Client: The target is the small subunit of molybdopterin converting factor from Actinomycetes.

Target sequence: MAEPGPVSGPRVVVVTLRYYAAARAAAGVDSEKVELPAPATVADALAVGVHRHGDVLERVLRRCSYLLGEVAVHTAATAVTDGDAIDVLPPFAGG

Starting nanobody, numbered sequentially along the chain: EVQLVESGGGVVQPGGSLRLSCVASRILLFLGPMAWYRQTPGNQRDWLATINTAGGTDYADSVKGRFTVSRDNAKNTVYLQMNSLRPEDTALYYCRDQVAPYWGQGTLVTVSS

Structure prediction before any mutation:
């Protein structure tokens, strides 16, 4: 018998995206929780943000850096676990 | 304007193999985590496998060890290699974008003598 939830599905994790500066303006919110099928990465979480908020956020994200917890994300393939937070940090100049 | 197109279905004998493909027509920034499901008439779609953007995978117990999901991000394509097929694997197979809820049209797999 399946666990709570009426259908068979993948295991999920919940992470928080926190948007700053231009990313916050593009997303229209300070932060949001995203639910992802496990196993999940930073890139997976950002894809939810783009889906929810559209092309303006997508363009901003191309220039952002990211923290997972308090650790710099060097590759979007970095794994995330349930309860993690990702800070979305736009640069001030350049690209 | 993302479209998902599954292919590779067909008729195969028990014990045989098939490889399904799922091609996404367009991706904006990320092709997110993708999954394979299957459906028989009158039933819900059953989850089979998930693959994240980095190639990490998970499988339903019913197919673990027999099915392998993989992806080629340069081609916007996800694959499902199905080995040791059984009559119970007969179904319409779908790929799905797990972030933006896009479904393909499905590809039919029939396992029969």
């Amino acid at each position: 018998m399946a666990e709570p939830g009426p259908v068979s599905g993948p295991r999920v994790v919940v992470v928080t995206l926190r948007y700053y500066a231009a990313a916050r303006a593009a997303a229209g919110v300070d932060s949001e929780k995203v639910e992802l099928p496990a196993p999940a990465t930073v890139a997976d979480a950002l894809a939810v943000g783009v889906h929810r908020h559209g092309d303006v956020l997508e363009r901003v994200l191309r220039r952002c850096s990211y923290l997972l917890g308090e650790v710099a994300v060097h590759t979007a393939a970095t794994a995330v676990t349930d309860g993690d937070a990702i800070d979305v940090l736009p640069p001030f100049a350049g690209g | 304007e993302v479209q998902l197109v599954e292919s590779g279905g067909g008729v195969v004998q028990p014990g045989g193999s098939l490889r399904l493909s799922c091609v996404a027509s367009r991706i904006l920034l990320f092709l997110g985590p993708m999954a394979w499901y299957r459906q028989t008439p009158g039933n819900q779609r059953d989850w089979l496998a998930t693959i994240n953007t980095a190639g990490g995978t998970d499988y339903a117990d019913s197919v673990k060890g027999r099915f392998t999901v993989s992806r080629d991000n340069a081609k916007n394509t996800v694959y499902l290699q199905m080995n040791s097929l059984r009559p119970e694997d007969t179904a319409l197979y779908y790929c799905r974008d797990q972030v933006a809820p896009y479904w393909g049209q499905g590809t039919l797999v029939t396992v029969s003598s």

Consultant: All structures and binding effects here are predicted by computation, not measured in a laboratory.

Client: The first mutant combines G32H and P33I in CDR1. The binder's Gly32 grazes target Ala47, and its Pro33 rests against target Pro37 and Asp44. Is this a predicted improvement over the start?

Consultant: No, it's a step backward, with no reliable bound arrangement. Larger side chains may crowd this spot, though neither replacement can be singled out. The starting sequence remains the working design.

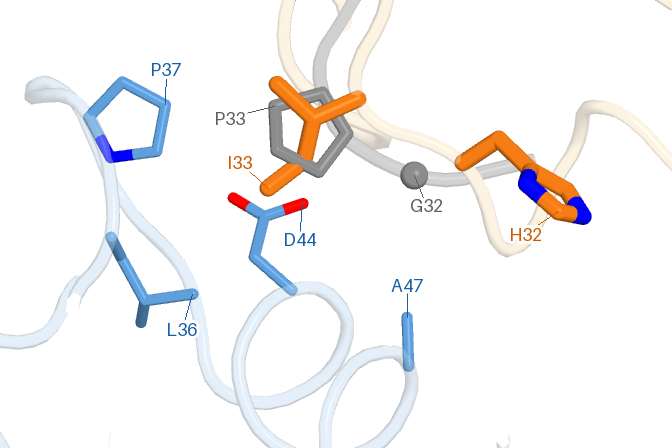
G32H and P33I near target Pro37, Asp44 and Ala47, with old side chains gray, new ones orange and target residues blue. Each close-up shows one of several predicted models, with close polar atoms joined by dashes; the text goes by what most predictions agree on, which may be fewer bonds.

Client: Binder Asp58, in CDR2, forms a salt bridge with target Arg11. Weaker or stronger: the binder with D58N plus G32R, beside target Ala47?

Consultant: Weaker in the prediction, and its placement is uncertain. Asparagine lacks the charge for that bridge, and arginine may be too bulky, so either could be responsible. Both are dropped.

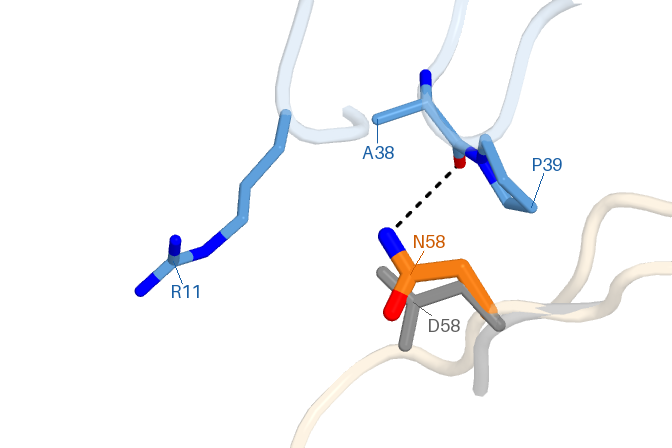
D58N with target Arg11, Ala38 and Pro39.

Client: Binder Thr53, in CDR2, leans on target Asp44 and hydrogen-bonds to it through both side chain and backbone. Does T53S cost us any binding?

Consultant: No, it brings a large predicted gain and enters the working design. Serine keeps those bonds and adds one to target Thr41. Elsewhere, binder Arg26 gains a salt bridge to target Asp55, while binder Leu29 and Phe30 reach target Arg62 and Leu61, respectively. Shedding threonine's methyl group probably lets the hydroxyl and the neighboring loop settle more snugly.

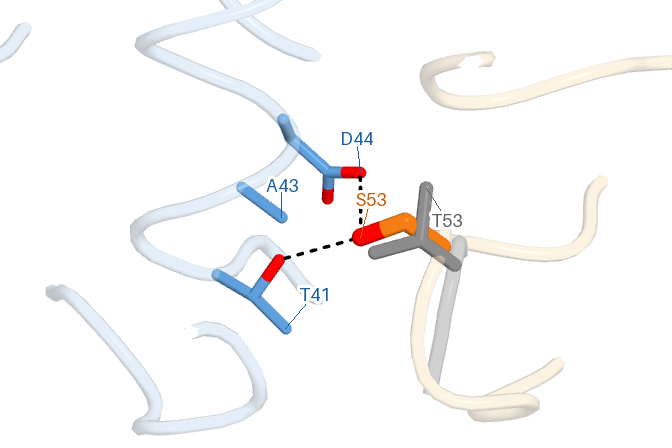
T53S with target Thr41, Ala43 and Asp44.

Client: Next door, binder Asn52 lies against target Pro39 and hydrogen-bonds to its backbone. Is the N52F mutant going to bind worse?

Consultant: Yes, it's predicted to be far worse, and no convincing complex emerges. Phenylalanine's ring cannot supply that hydrogen bond and is probably too large for the space. Asparagine stays.

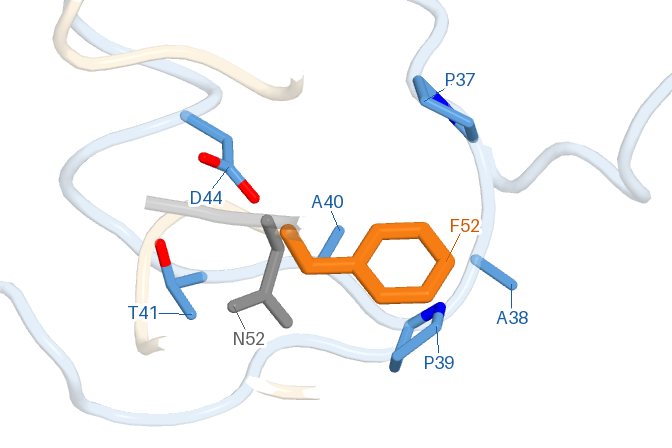
N52F overlaid on the working design's pose, near target Pro39, Thr41 and Asp44.

Client: In CDR3, binder Val99 nestles against Ala47, Val48 and His51 on a target helix. Compared with the working design, does V99R improve binding?

Consultant: No, predicted binding declines sharply, leaving no dependable pose. This largely nonpolar patch likely suits compact valine much better than a long, charged side chain that needs water or polar partners.

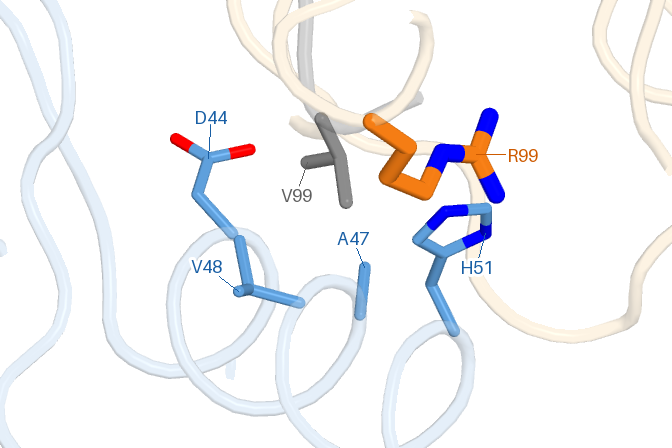
V99R with target Asp44, Ala47, Val48 and His51.

Client: Binder Thr57, in CDR2, only brushes target Pro39. Would T57S strengthen the grip?

Consultant: No, modelled binding stays roughly where it is. Serine makes the same glancing contact, suggesting that the methyl group matters little at this edge of the interface. The working design keeps threonine.

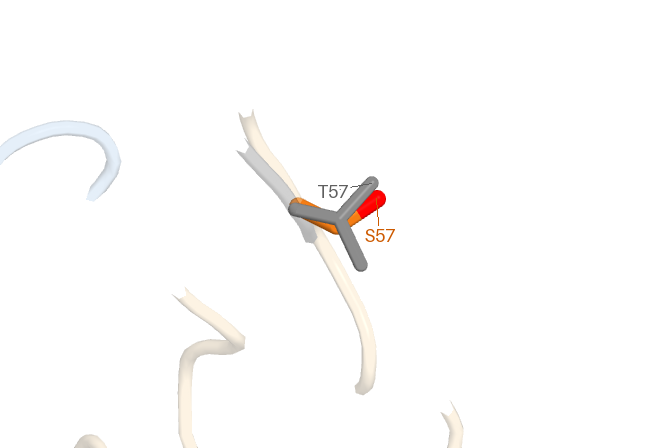
T57S, with no target residue near enough to show.

Client: Back at binder Asn52, with its bond to the backbone of target Pro39, is N52T an improvement?

Consultant: No, it's a big step backward in the prediction, and the binder cannot be placed reliably. Threonine is polar too, but its hydroxyl probably cannot reach as far as asparagine's amide. Polarity alone seems insufficient.

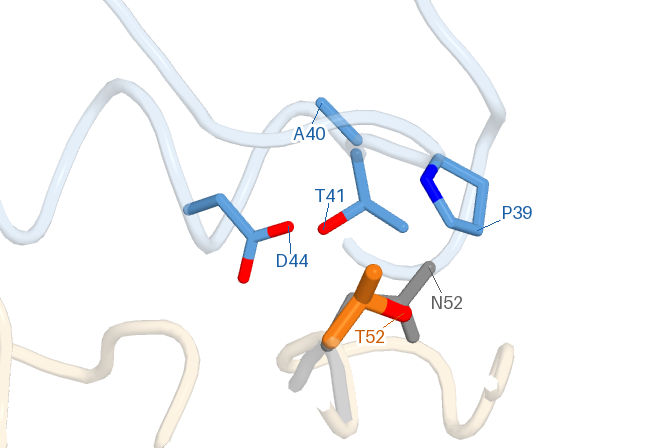
N52T superimposed on the working design's pose, beside target Pro39, Ala40, Thr41 and Asp44.

Client: Binder Leu29, in CDR1, touches target Glu58, Leu61 and Arg62, and its backbone hydrogen-bonds to that glutamate. Binder Ala100, in CDR3, meets target His51. Weaker or stronger with L29E and A100Y?

Consultant: Weaker, as computed, so neither is kept. Tyrosine still meets target His51, but the new glutamate finds no lasting partner. Binder Arg26 loses its salt bridge, and binder Phe30 leaves target Ala43 and Leu46. A negative charge near target Glu58 is a plausible cause, although the tyrosine may contribute.

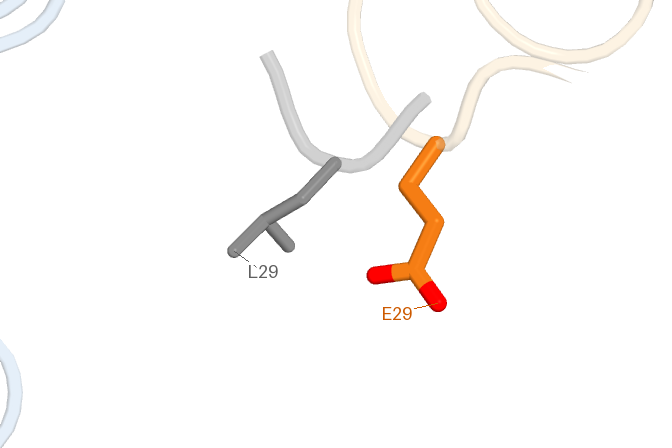
L29E, with the earlier binder overlaid on the new pose and no target residue close enough to draw.

Client: Binder Ser53 hydrogen-bonds to target Thr41 and Asp44. Does S53N cost us anything?

Consultant: Yes, a great deal of predicted binding is lost. Asparagine touches target Ala43 and keeps the backbone bond to target Asp44, but the side-chain bonds disappear. The site appears to prefer a small hydroxyl to a larger amide.

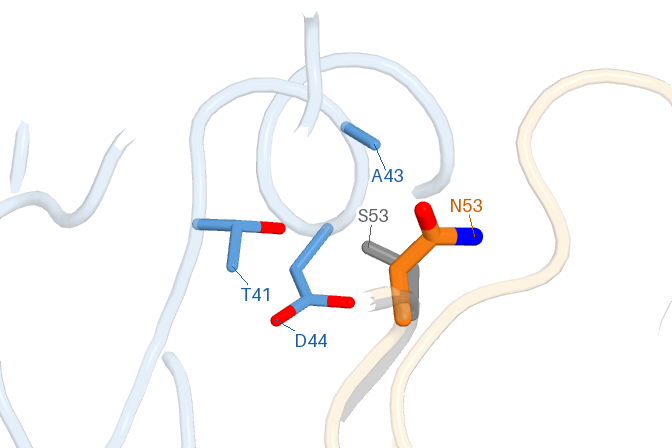
S53N with target Thr41, Ala43 and Asp44.

Client: N52L puts leucine where the binder's asparagine bonds to target Pro39. Is this mutant going to bind worse?

Consultant: Yes, much worse by prediction, with no trustworthy pose. Leucine is close to asparagine in size, but its side chain cannot hydrogen-bond. Together with phenylalanine and threonine, it suggests that this position needs both the amide's chemistry and its reach.

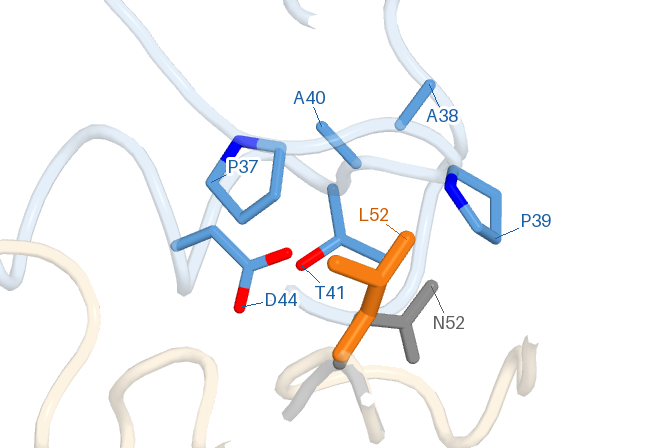
N52L placed on the working design's pose, near target Pro39, Thr41 and Asp44.

Client: Binder Leu28, in CDR1, skims target Glu58. Does L28M bind better than the working design?

Consultant: No, expected binding is on a par, so leucine stays. Methionine holds no steady contact. Binder Phe30 gains target Val50 and Glu58 but loses target Ala43, while the binder's Arg26 salt bridge and Leu29 backbone bond disappear. These changes may roughly cancel.

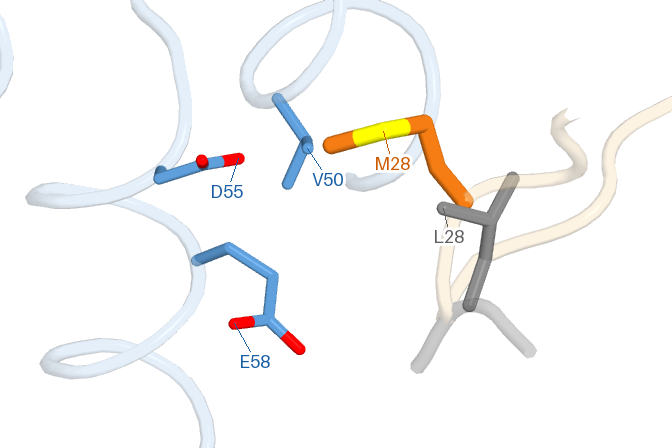
L28M with target Val50, Asp55 and Glu58.

Client: Binder Leu28 still skims target Glu58, and binder Gly32 lightly touches target Asp44 and Ala47. Would L28S with G32P strengthen the grip?

Consultant: Yes, it greatly strengthens predicted binding, and both replacements join the working design. The contacts don't explain why: serine just grazes target Glu58, proline just grazes target Ala47, and binder Arg26 loses its salt bridge. Proline may stiffen the loop in a useful shape, and serine may suit an exposed position, but the credit can't be divided.

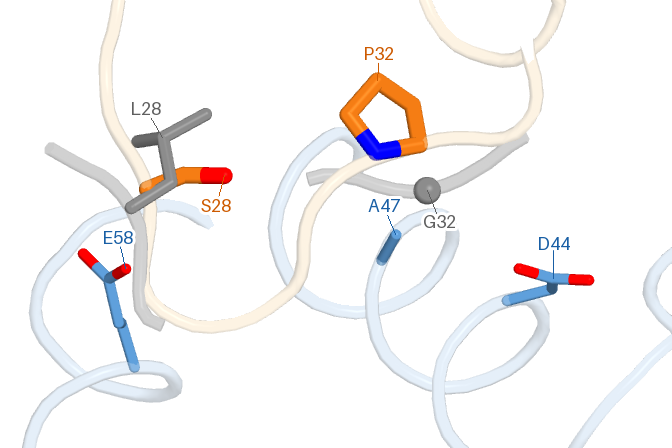
G32P and L28S with target Asp44, Ala47 and Glu58.

Client: Binder Phe30, in CDR1, lies against target Ala43, Leu46, Ala47 and Leu61. Is F30V an improvement?

Consultant: No, it's a major predicted setback. Valine makes no stable contact. Binder Leu29 also loses its backbone bond and its contact with target Leu61, and binder Asp58 loses its salt bridge. The aromatic ring probably anchors the loop across a nonpolar surface that valine is too short to span.

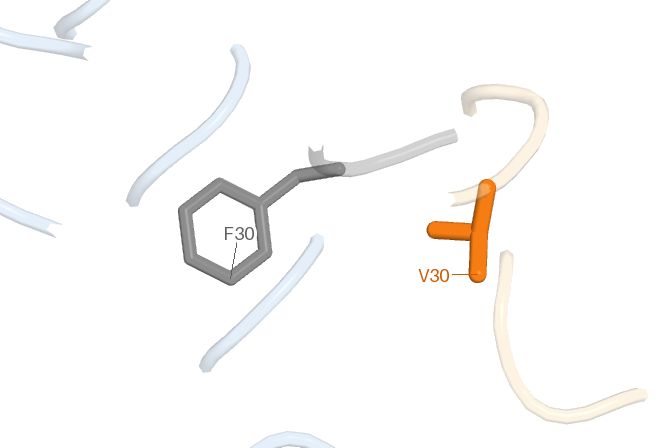
F30V, with the earlier binder superimposed on the new pose and no target residue within drawing distance.

Client: Binder Leu29 contacts target Glu58, Leu61 and Arg62, while binder Ser53 bonds to target Thr41 and Asp44. Weaker or stronger with L29G and S53T?

Consultant: Far weaker in the model, so both are discarded. Threonine keeps the hydrogen bonds, but glycine has no firm contact, the binder shifts, and its Phe30 loses target Ala43, Leu46 and Ala47. Removing leucine may unseat CDR1, though threonine could share the blame.

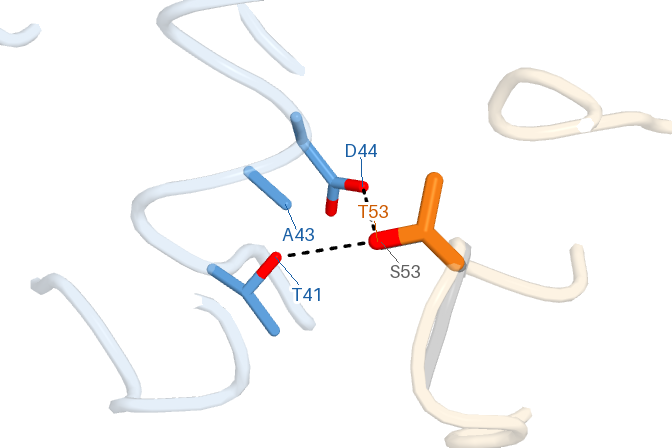
S53T in the double mutant, with target Thr41, Ala43 and Asp44.

Client: Binder Gln98, in CDR3, sits against target Pro37. Does Q98M cost us any binding?

Consultant: No, it gains predicted binding and is carried forward. Methionine rests on the same proline, while binder Asn52 keeps its hydrogen bond but loses its packing against target Pro39. A nonpolar side chain likely matches proline's hydrocarbon ring better than an amide does.

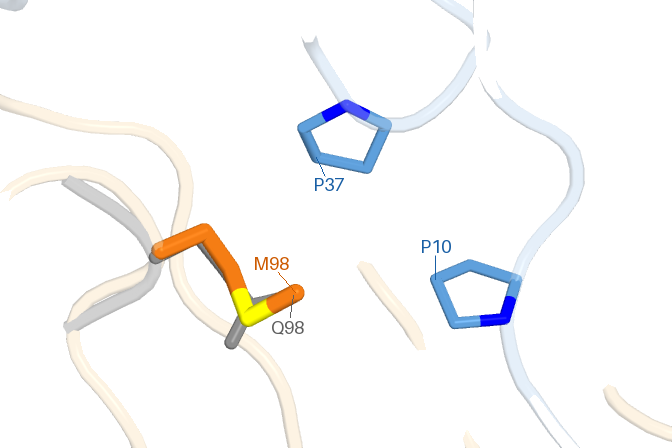
Q98M with target Pro10 and Pro37.

Client: Now S53T comes alone, replacing the binder serine that bonds to target Thr41 and Asp44. Is it going to bind worse?

Consultant: Yes, the prediction is worse, so serine stays. Threonine presses against target Asp44 and still bonds to it, but the bond to target Thr41 goes, and binder Phe30 loses target Leu61. This mirrors T53S and supports the idea that the methyl group hinders the fit.

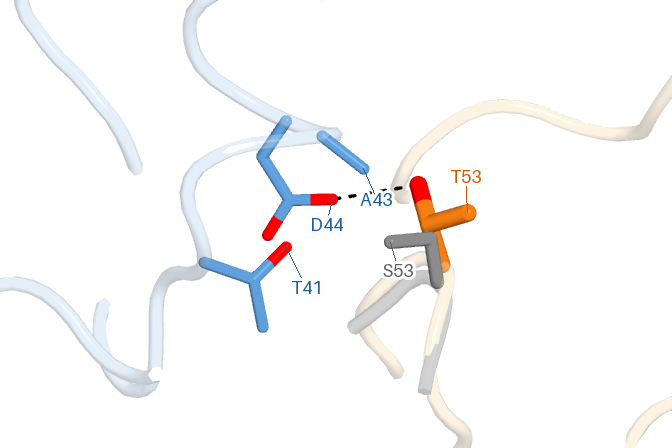
S53T alone, with target Thr41, Ala43 and Asp44.

Client: Binder Met98 rests on target Pro37. Compared with the working design, does M98L improve binding?

Consultant: No, computed binding declines. Leucine touches the same proline, so the contacts offer no clear explanation. Its branched shape may adapt less well than methionine's flexible chain.

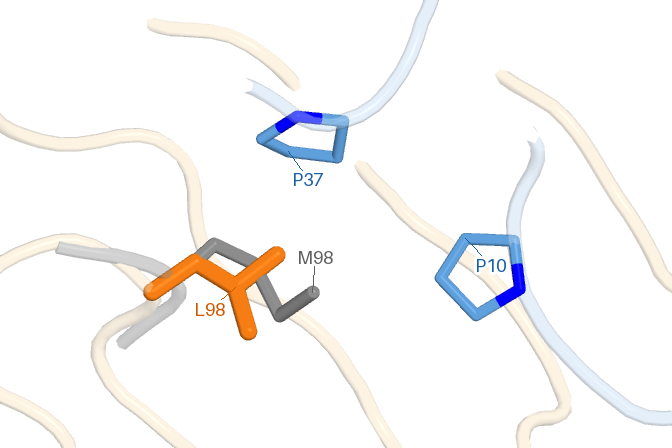
M98L with target Pro10 and Pro37.

Client: At that same contact with target Pro37, would M98F strengthen the grip?

Consultant: No, it weakens the predicted grip, even though phenylalanine reaches target Pro10 as well as Pro37. An added contact need not mean a better fit, and the rigid ring may sit awkwardly here. Methionine stays.

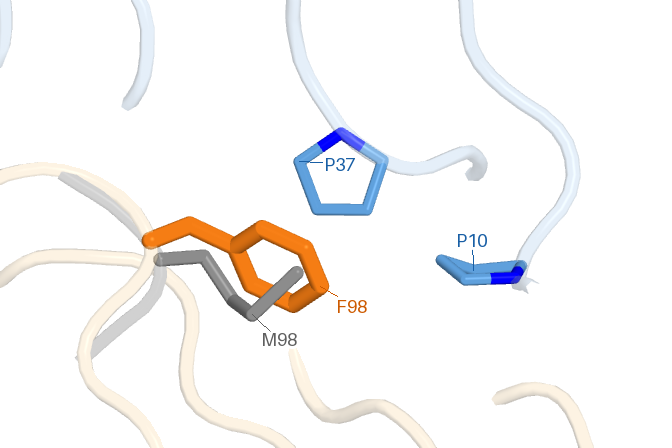
M98F with target Pro10 and Pro37.

Client: Which design comes out best overall?

Consultant: The one carrying L28S, G32P, T53S and Q98M. It is predicted to bind far better than the start, with a confidently modelled interface.

Final sequence: EVQLVESGGGVVQPGGSLRLSCVASRISLFLPPMAWYRQTPGNQRDWLATINSAGGTDYADSVKGRFTVSRDNAKNTVYLQMNSLRPEDTALYYCRDMVAPYWGQGTLVTVSS

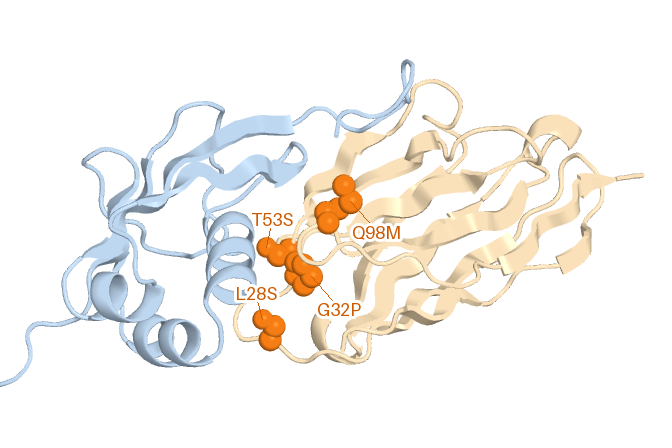
The whole final complex, with the target pale blue, the binder pale orange and side chains that differ from the start as orange spheres.

Client: What does this target want from a binder?

Consultant: The predictions favor nonpolar side chains against the target's helices: the binder's Leu29, its large aromatic Phe30 and its compact Val99. In CDR2 they favor precise polar partners, with binder Asn52 bonding to the backbone of target Pro39 and binder Ser53 to target Thr41 and Asp44. Flexible, nonpolar Met98 on the binder suits target Pro37, and binder Ser28 and Pro32 are favored as a pair despite little direct contact.

The modelled interface also retains binder Pro33 against target Pro37 and Asp44, and binder Asp58 paired with target Arg11, though neither is tested alone. The binder's framework adds untested contacts, with its Gln44 on target Val7 and its Trp47 on target Gly9 and Pro10.

On the binder, the predictions argue against shrinking Phe30, replacing Asn52, enlarging Ser53, putting arginine at position 99, or using leucine or phenylalanine at 98. Less directly, the paired replacements caution against losing Leu29 or placing bulky side chains at 32.